# A nanobody against a Marinomonas DUF4174 protein

The target is a DUF4174 domain-containing protein from Marinomonas, possibly just one domain of it. The binder is a nanobody, numbered sequentially along its chain. All structures and outcomes here are computed, and none has been checked by experiment.

Target sequence: MKMLYQAILFSLLWSLSVQASGLPTLSDLSRFRWENRLVLIDNDKNHTETLTWLVQKNAEVNGRDILWFILHQDSVATNYSGKITSDFASQVRQIYRIGQSQMLLIGKDGGVKSRLDQVDLQAIFTEIDAMPMRRREMRD

Starting design: QVQLVESGGGLVQVGGSLRLSCVVSGSTLGGVLLGWYRQAPGKRREMVADILNENSPLYAGSVKGRFTISRDNAKKTSYLQMNNVKPEDTGVYYCRLLPPPEYWGQGTQVTVSS

Folding the sequences together gives this model.
Amino acid sequence: MKMLYQAILFSLLWSLSVQASGLPTLSDLSRFRWENRLVLIDNDKNHTETLTWLVQKNAEVNGRDILWFILHQDSVATNYSGKITSDFASQVRQIYRIGQSQMLLIGKDGGVKSRLDQVDLQAIFTEIDAMPMRRREMRD
Amino acid sequence: QVQLVESGGGLVQVGGSLRLSCVVSGSTLGGVLLGWYRQAPGKRREMVADILNENSPLYAGSVKGRFTISRDNAKKTSYLQMNNVKPEDTGVYYCRLLPPPEYWGQGTQVTVSS
């Protein structure tokens, strides 16, 4: 079974299938408390550049348990493998009051930890790495 | 080495349909961003569609609702289904693959005639 050893990035079997078909449809972000850090980006003008950077940093993103969501008008780009409801972007904007070109970090406790007026993933990584919960995780 | 080869371009009438394909060799597609970009004469290359996974494609506003990006990782192929084409869709269409480094195909010409 190649996926048991080499497909950690792409679990060949059921873990990829589960991500594609078995994951719950998201309408909000509350289910990720104590599981993931969330990065929200409202970035209508630069979404391609932002998406490119997030993909280039995929190892660093995954290592910090980050789920990211780029809001582009009514569309959402994300590393979440399940489906997103049609009202997801509007719900997230309402709940977190994210402004255009802003980037938010939401900690595993559900609290907003940082709100930037520009996309700066390095600043977000630095802030995460200073958190006590992150230090405990890095011992893995 | 990674190579991207586009195909399916050609002449299409306004309101018609065309399907572009991009075959990737030298790489697996798991966890990589696939995209389609286009360039009209005298203009900058612009994004048409990007797809990281099948559930979250992104589209340029000018093509949303008319174009569909998809991927078949087993065949190492990206597709762009172009429906209800318009004269402004004329240009050279390029396939893009990202993981680092970034890779581009040679392009395929799409010409929309009235």

Binder L33, Y37, M47, D50, L98 and P100 lie against a target helix running from H47 to Q56, and binder R96 hydrogen-bonds to its T52. In CDR2, L52 bridges target V55 and W68, S56 and L58 rest on the target strand at A77, and N55 reaches the loop at S81 to K83. Framework K64 hydrogen-bonds to target S75. Each mutant is built on the running best and compared with it.

## CDR2 and its neighbors

What is the expected binding outcome of D50L, L52Q, S56Y and L98W?

Result: Probably diminished binding, with no reliable pose. The mutant removes a charge beside target L51, puts a polar group where leucine met target V55 and W68, and adds large rings facing the strand and helix. Any of these could be responsible.

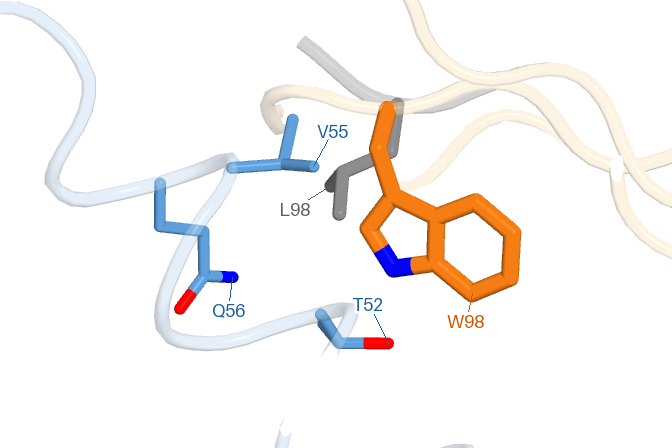
L98W near target T52, V55 and Q56, overlaid on the earlier pose, with the old side chain gray, the new one orange and target residues blue. Dashes in these pictures mark polar contacts in a single prediction; a bond that most other predictions lack is treated as absent in the text.

Should I expect G30S, D50E, L52I and R96E to boost binding?

Result: No, expect a decline. The model cannot place this mutant with confidence. G30 has no steady contact to lose, but D50E lengthens the acid beside target L51, L52I moves a branch toward the backbone, and R96E reverses the charge of target T52's partner. Their effects cannot be separated.

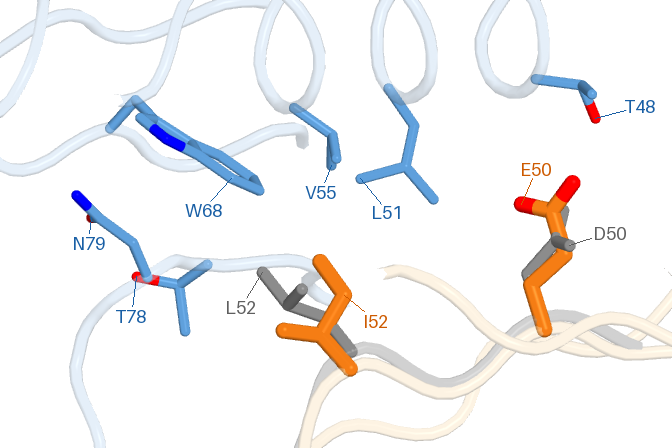
L52I and D50E overlaid on the earlier pose, near target L51, V55 and W68.

Are D50Y, S56R, L58F and P100L predicted to strengthen binding?

Result: No, predicted binding gets weaker, and the pose is uncertain. Larger side chains replace residues that rested on target L51, A77 and Q56, so crowding is one possible cause.

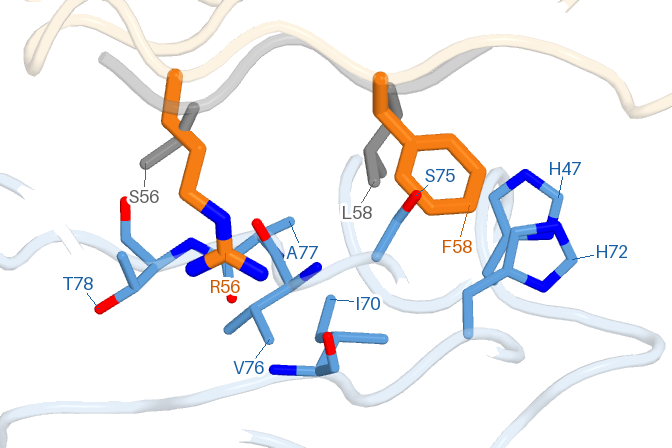
S56R and L58F overlaid on the earlier pose, near target S75 to T78.

Should I worry about what L33F, D50Q, S56H and P100T do to binding?

Result: Yes, binding is predicted to worsen, and no convincing pose emerges. Rings replace the smaller residues facing target L51, V55 and A77, binder position 50 loses its charge, and CDR3 loses a stiffening proline. No single mutation can be blamed.

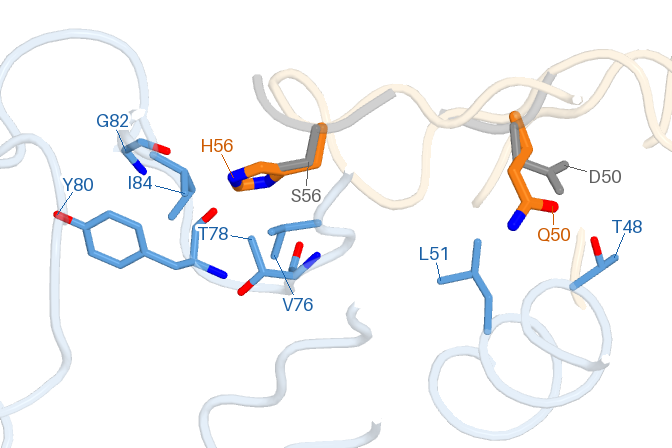
S56H and D50Q overlaid on the earlier pose, near target T48, L51, V76 and T78.

What is the expected binding outcome of N55Y?

Result: Probably improved binding, and this mutant becomes the running best. The asparagine hydrogen-bonded to the backbone of target S81 and touched G82 and K83. Tyrosine gives up that bond but lies against the same loop, while binder L58 gains contact with target S75. A flat ring plausibly suits the exposed backbone of a glycine and the long stem of a lysine.

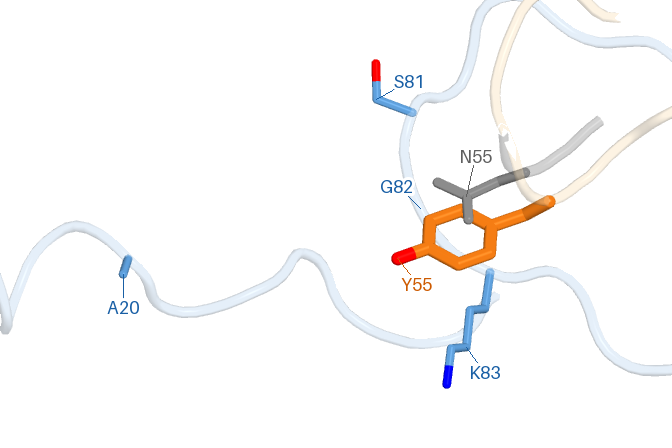
N55Y beside target S81, G82 and K83.

Should I expect L52M, N53S, L58M and P100L to boost binding?

Result: No, expect a steep decline, with no dependable pose. In the running best, binder L52 contacts target W68 and N79, N53 hydrogen-bonds to the backbone of target T78 and Y80, L58 covers target S75 and A77, and P100 meets target Q56. Flexible methionines and a shorter serine may loosen the CDR2 fit, though the lost proline could also matter.

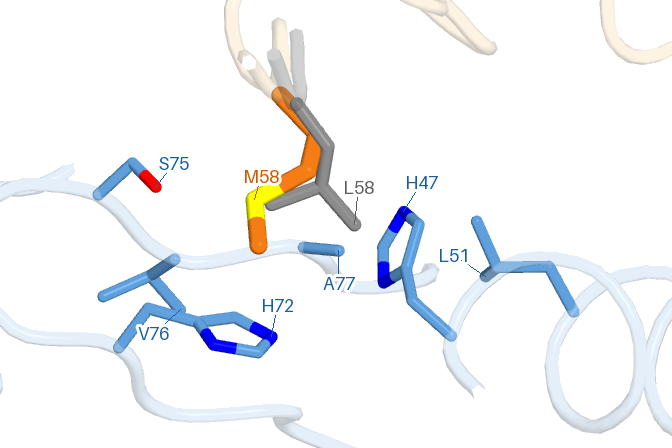
L58M near target H47, H72, S75 and A77.

## The loops along the target helix and strand

Is P99T predicted to strengthen binding?

Result: No, predicted binding stays about the same, and the mutation is not kept. Neither proline nor threonine makes steady contact with the target from this CDR3 position, which may explain the indifference.

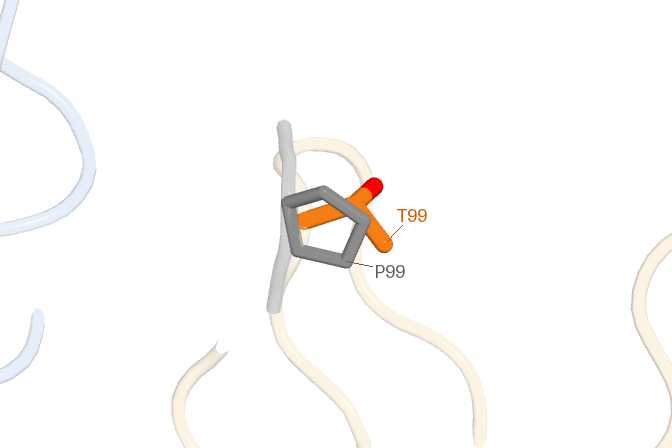
P99T, with no target residue near enough to draw.

Is L33V a cause for concern about binding?

Result: Yes, binding is predicted to worsen. In CDR1, leucine spans target L51 and V55, whereas the shorter valine reaches only L51. Binder P99 picks up target V55, but binder Y37 and L98 lose contact with target T48 and Q56, respectively. In this setting, the shorter side chain appears to unsettle packing along the helix.

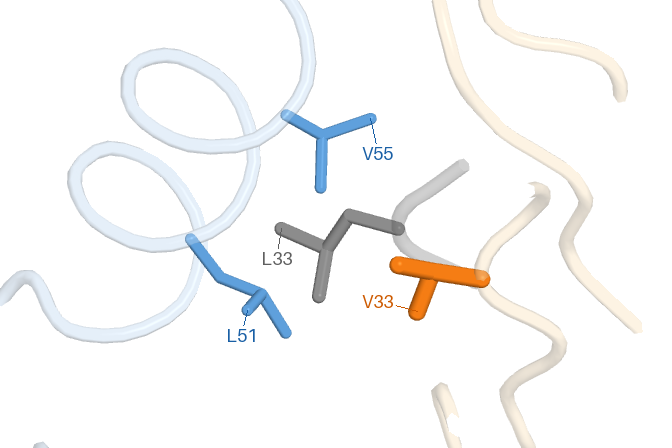
L33V facing target L51 and V55.

What is the expected binding outcome of L33M, D50V, Y55F and L98M?

Result: Probably much diminished binding, with no trustworthy pose. Methionines replace leucines on the target helix, valine replaces the acid beside target L51, and the ring on the target loop loses its hydroxyl. A more hydrophobic face is evidently not enough.

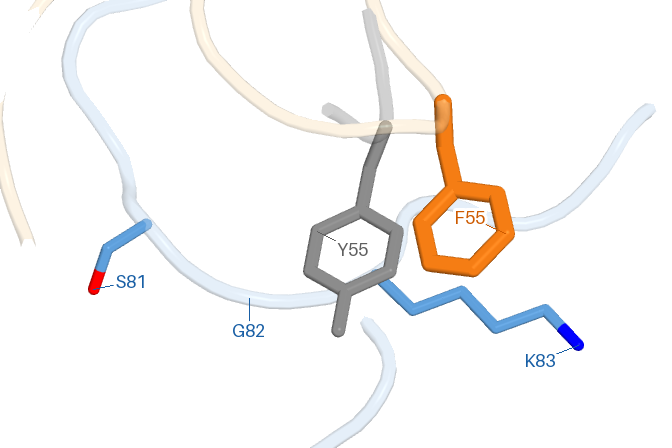
Y55F beside target S81, G82 and K83.

Should I expect L52F, P57I, L58I and P99T to boost binding?

Result: No, expect a decline, although the mutant still docks. Binder F52 trades target W68 for V55 and keeps N79. Binder I58 trades target S75 for H47 and H72 and keeps A77. Like the proline before it, I57 only grazes the strand, and T99 has no steady contact.

Binder S56 gains a hydrogen bond to the backbone of target T78, and P100 reaches target V55. However, binder N53 loses its bonds to the target backbone, and L98 leaves target Q56. The losses may outweigh the gains, but no one mutation is isolated.

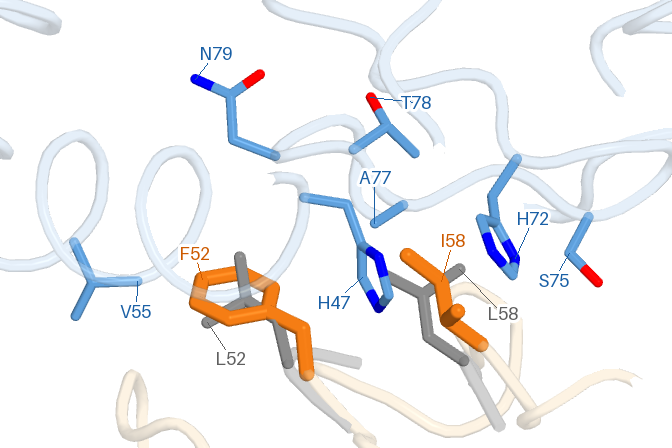
L58I and L52F among target H47, V55, H72, A77 and N79.

Are D50L, Y55Q, P57N and L58Y predicted to strengthen binding?

Result: No, predicted binding gets far weaker, and the model finds no firm placement. The mutant removes both the acid beside target L51 and the ring on the target loop, while adding polar groups and bulk along the strand. The cause is unresolved.

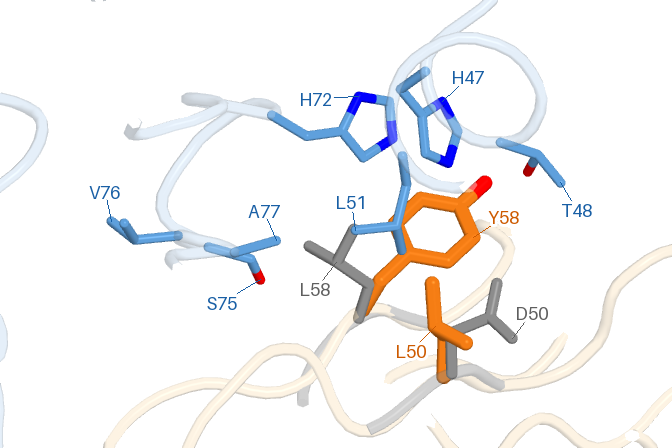
L58Y and D50L overlaid on the earlier pose, near target H47, L51, H72 and A77.

## Side chains facing the target helix and loop

Should I worry about what D50V does to binding?

Result: Yes, binding is predicted to worsen greatly, and the pose becomes unreliable. The aspartate's contact with target L51 does not explain this, since valine would seem a natural partner for leucine. Every mutant that replaces D50 loses its pose, even with glutamate, which suggests a need for a short polar acid, though only this mutant isolates the position.

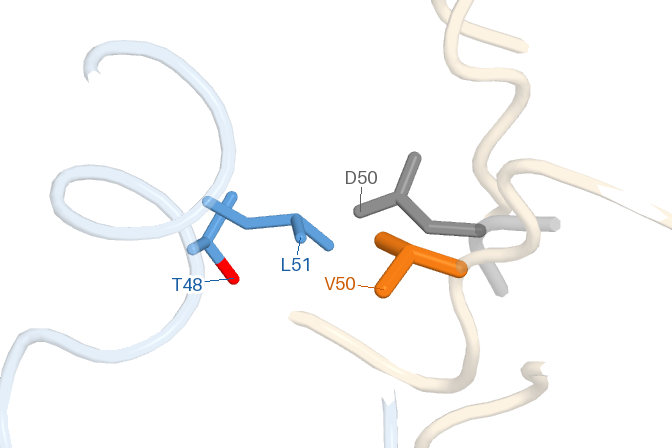
D50V near target T48 and L51.

What is the expected binding outcome of Y55S?

Result: Probably diminished binding. Tyrosine covers target S81, G82 and K83, while serine merely brushes V76, G82 and I84. Binder L58 also trades target S75 for H47. Serine seems too small to cover the loop.

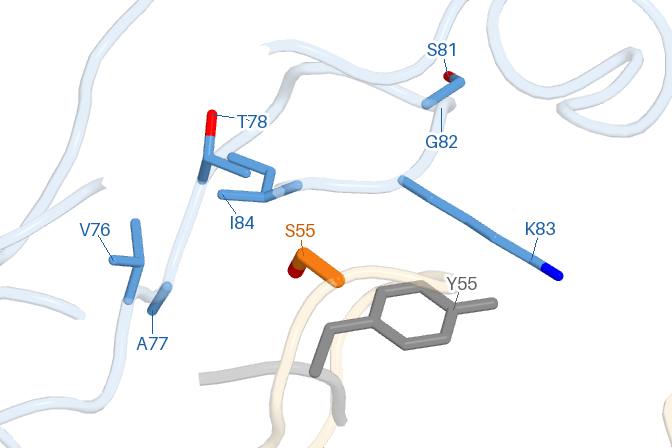
Y55S near target V76, G82, K83 and I84.

Should I expect R96L to boost binding?

Result: No, expect a sharp decline and no credible pose. Leucine has neither the reach nor the donor groups to replace this CDR3 arginine's hydrogen bond to target T52. That bond, or the positive charge, probably helps seat the binder on the helix.

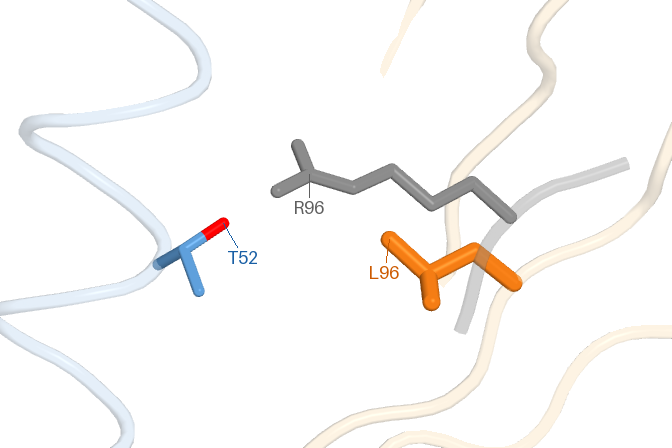
R96L opposite target T52.

Is Y55F predicted to strengthen binding?

Result: No, predicted binding stays about the same, so tyrosine is retained. Phenylalanine loses target S81 but still lies on G82 and K83. Given the poorer showing of asparagine and serine, the ring appears to matter more than the hydroxyl.

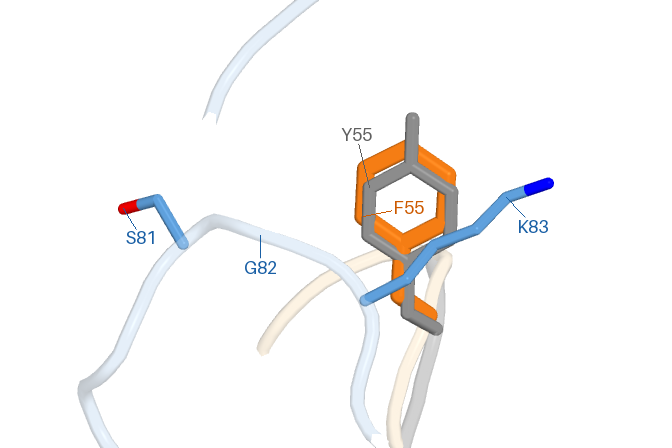
Y55F against the target loop of S81, G82 and K83.

## The target strand edge and helix face

Are V32G, L33V, P57I and L58I a cause for concern about binding?

Result: No, they are predicted to enhance it, and this mutant becomes the running best. Binder I57 forms a backbone-to-backbone hydrogen bond with target V76, which the proline only grazed. Unlike proline, isoleucine has a backbone NH to offer, and its branched shape suits strands. Binder I58 keeps target S75 and A77 and adds H47, I70, H72 and V76. Binder position 32 still has no steady contact, and V33 only skims target L51 and V55.

Binder Y37, D50 and S56 gain hydrogen bonds to target T48, H47 and the T78 backbone, respectively. Binder N53 loses its bonds to the target backbone, and L98 leaves target Q56. The binder seems to settle more closely along the strand. Yet L33V alone fared worse, as did both isoleucines alongside L52F and P99T, so the credit belongs to the combination.

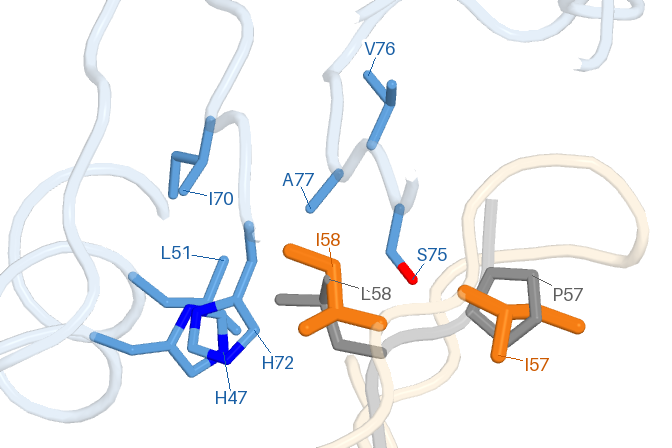
L58I and P57I against target H47, I70, H72, S75, V76 and A77.

What is the expected binding outcome of P99T on this running best?

Result: Probably improved binding, and the mutation is carried forward. The proline had no steady contact, and threonine only brushes target V55 and Q56, while binder Y55 and I58 lose target G82 and I70, respectively. These contacts do not explain the gain. Since the same mutation was neutral earlier, its value seems to depend on the surrounding design.

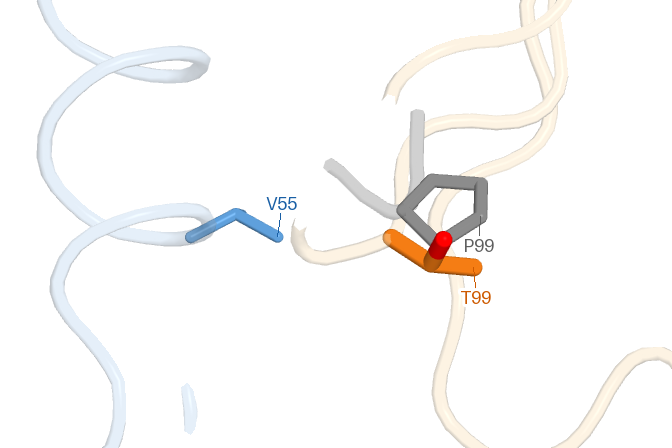
P99T near target V55.

Should I expect L98N to boost binding?

Result: No, expect a large decline, with no settled pose. Binder L98 covers target L51, T52 and V55, a mostly nonpolar patch of the helix. Asparagine probably fails to replace that packing, and its amide would be costly to bury.

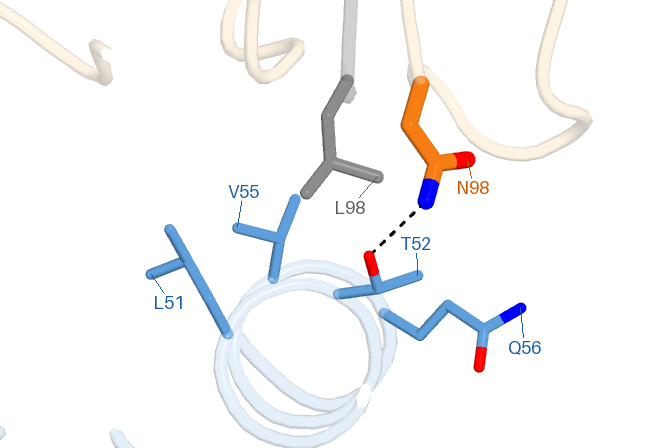
L98N facing target L51, T52, V55 and Q56.

## What the target wants from a binder

The best design overall carries V32G, L33V, N55Y, P57I, L58I and P99T. It is predicted to bind far better than the starting design, with a confidently modelled interface.

Final design: QVQLVESGGGLVQVGGSLRLSCVVSGSTLGGGVLGWYRQAPGKRREMVADILNEYSIIYAGSVKGRFTISRDNAKKTSYLQMNNVKPEDTGVYYCRLLTPPEYWGQGTQVTVSS

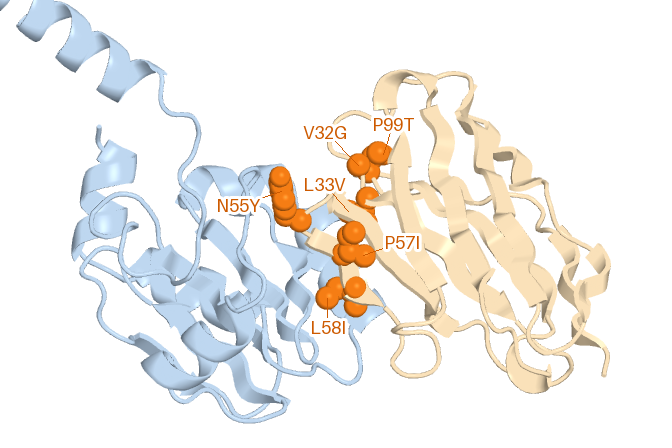
The final complex, with the target pale blue, the binder pale orange and side chains that differ from the start as orange spheres.

On the target helix, the predictions favor a short acid at binder 50, hydrogen-bonding to target H47, an arginine at binder 96 for target T52, and a leucine at binder 98 over target L51 and V55. Binder Y37, M47 and P100 add contacts with target T48, H47 and Q56, respectively.

Along the target strand, they favor isoleucines at binder 57 and 58 in combination with G32 and V33, giving backbone pairing with target V76 and packing from H72 to A77. Binder S56 and K64 supply hydrogen bonds, and L52 rests on target W68 and A77. At the target loop, they favor an aromatic ring at binder 55, lying on target K83. Threonine at binder 99 is favored only in the later setting.

The predictions argue against hydrophobic replacements for binder D50 or R96, a polar amide at binder 98, a small residue at binder 55, and shortening binder L33 on its own.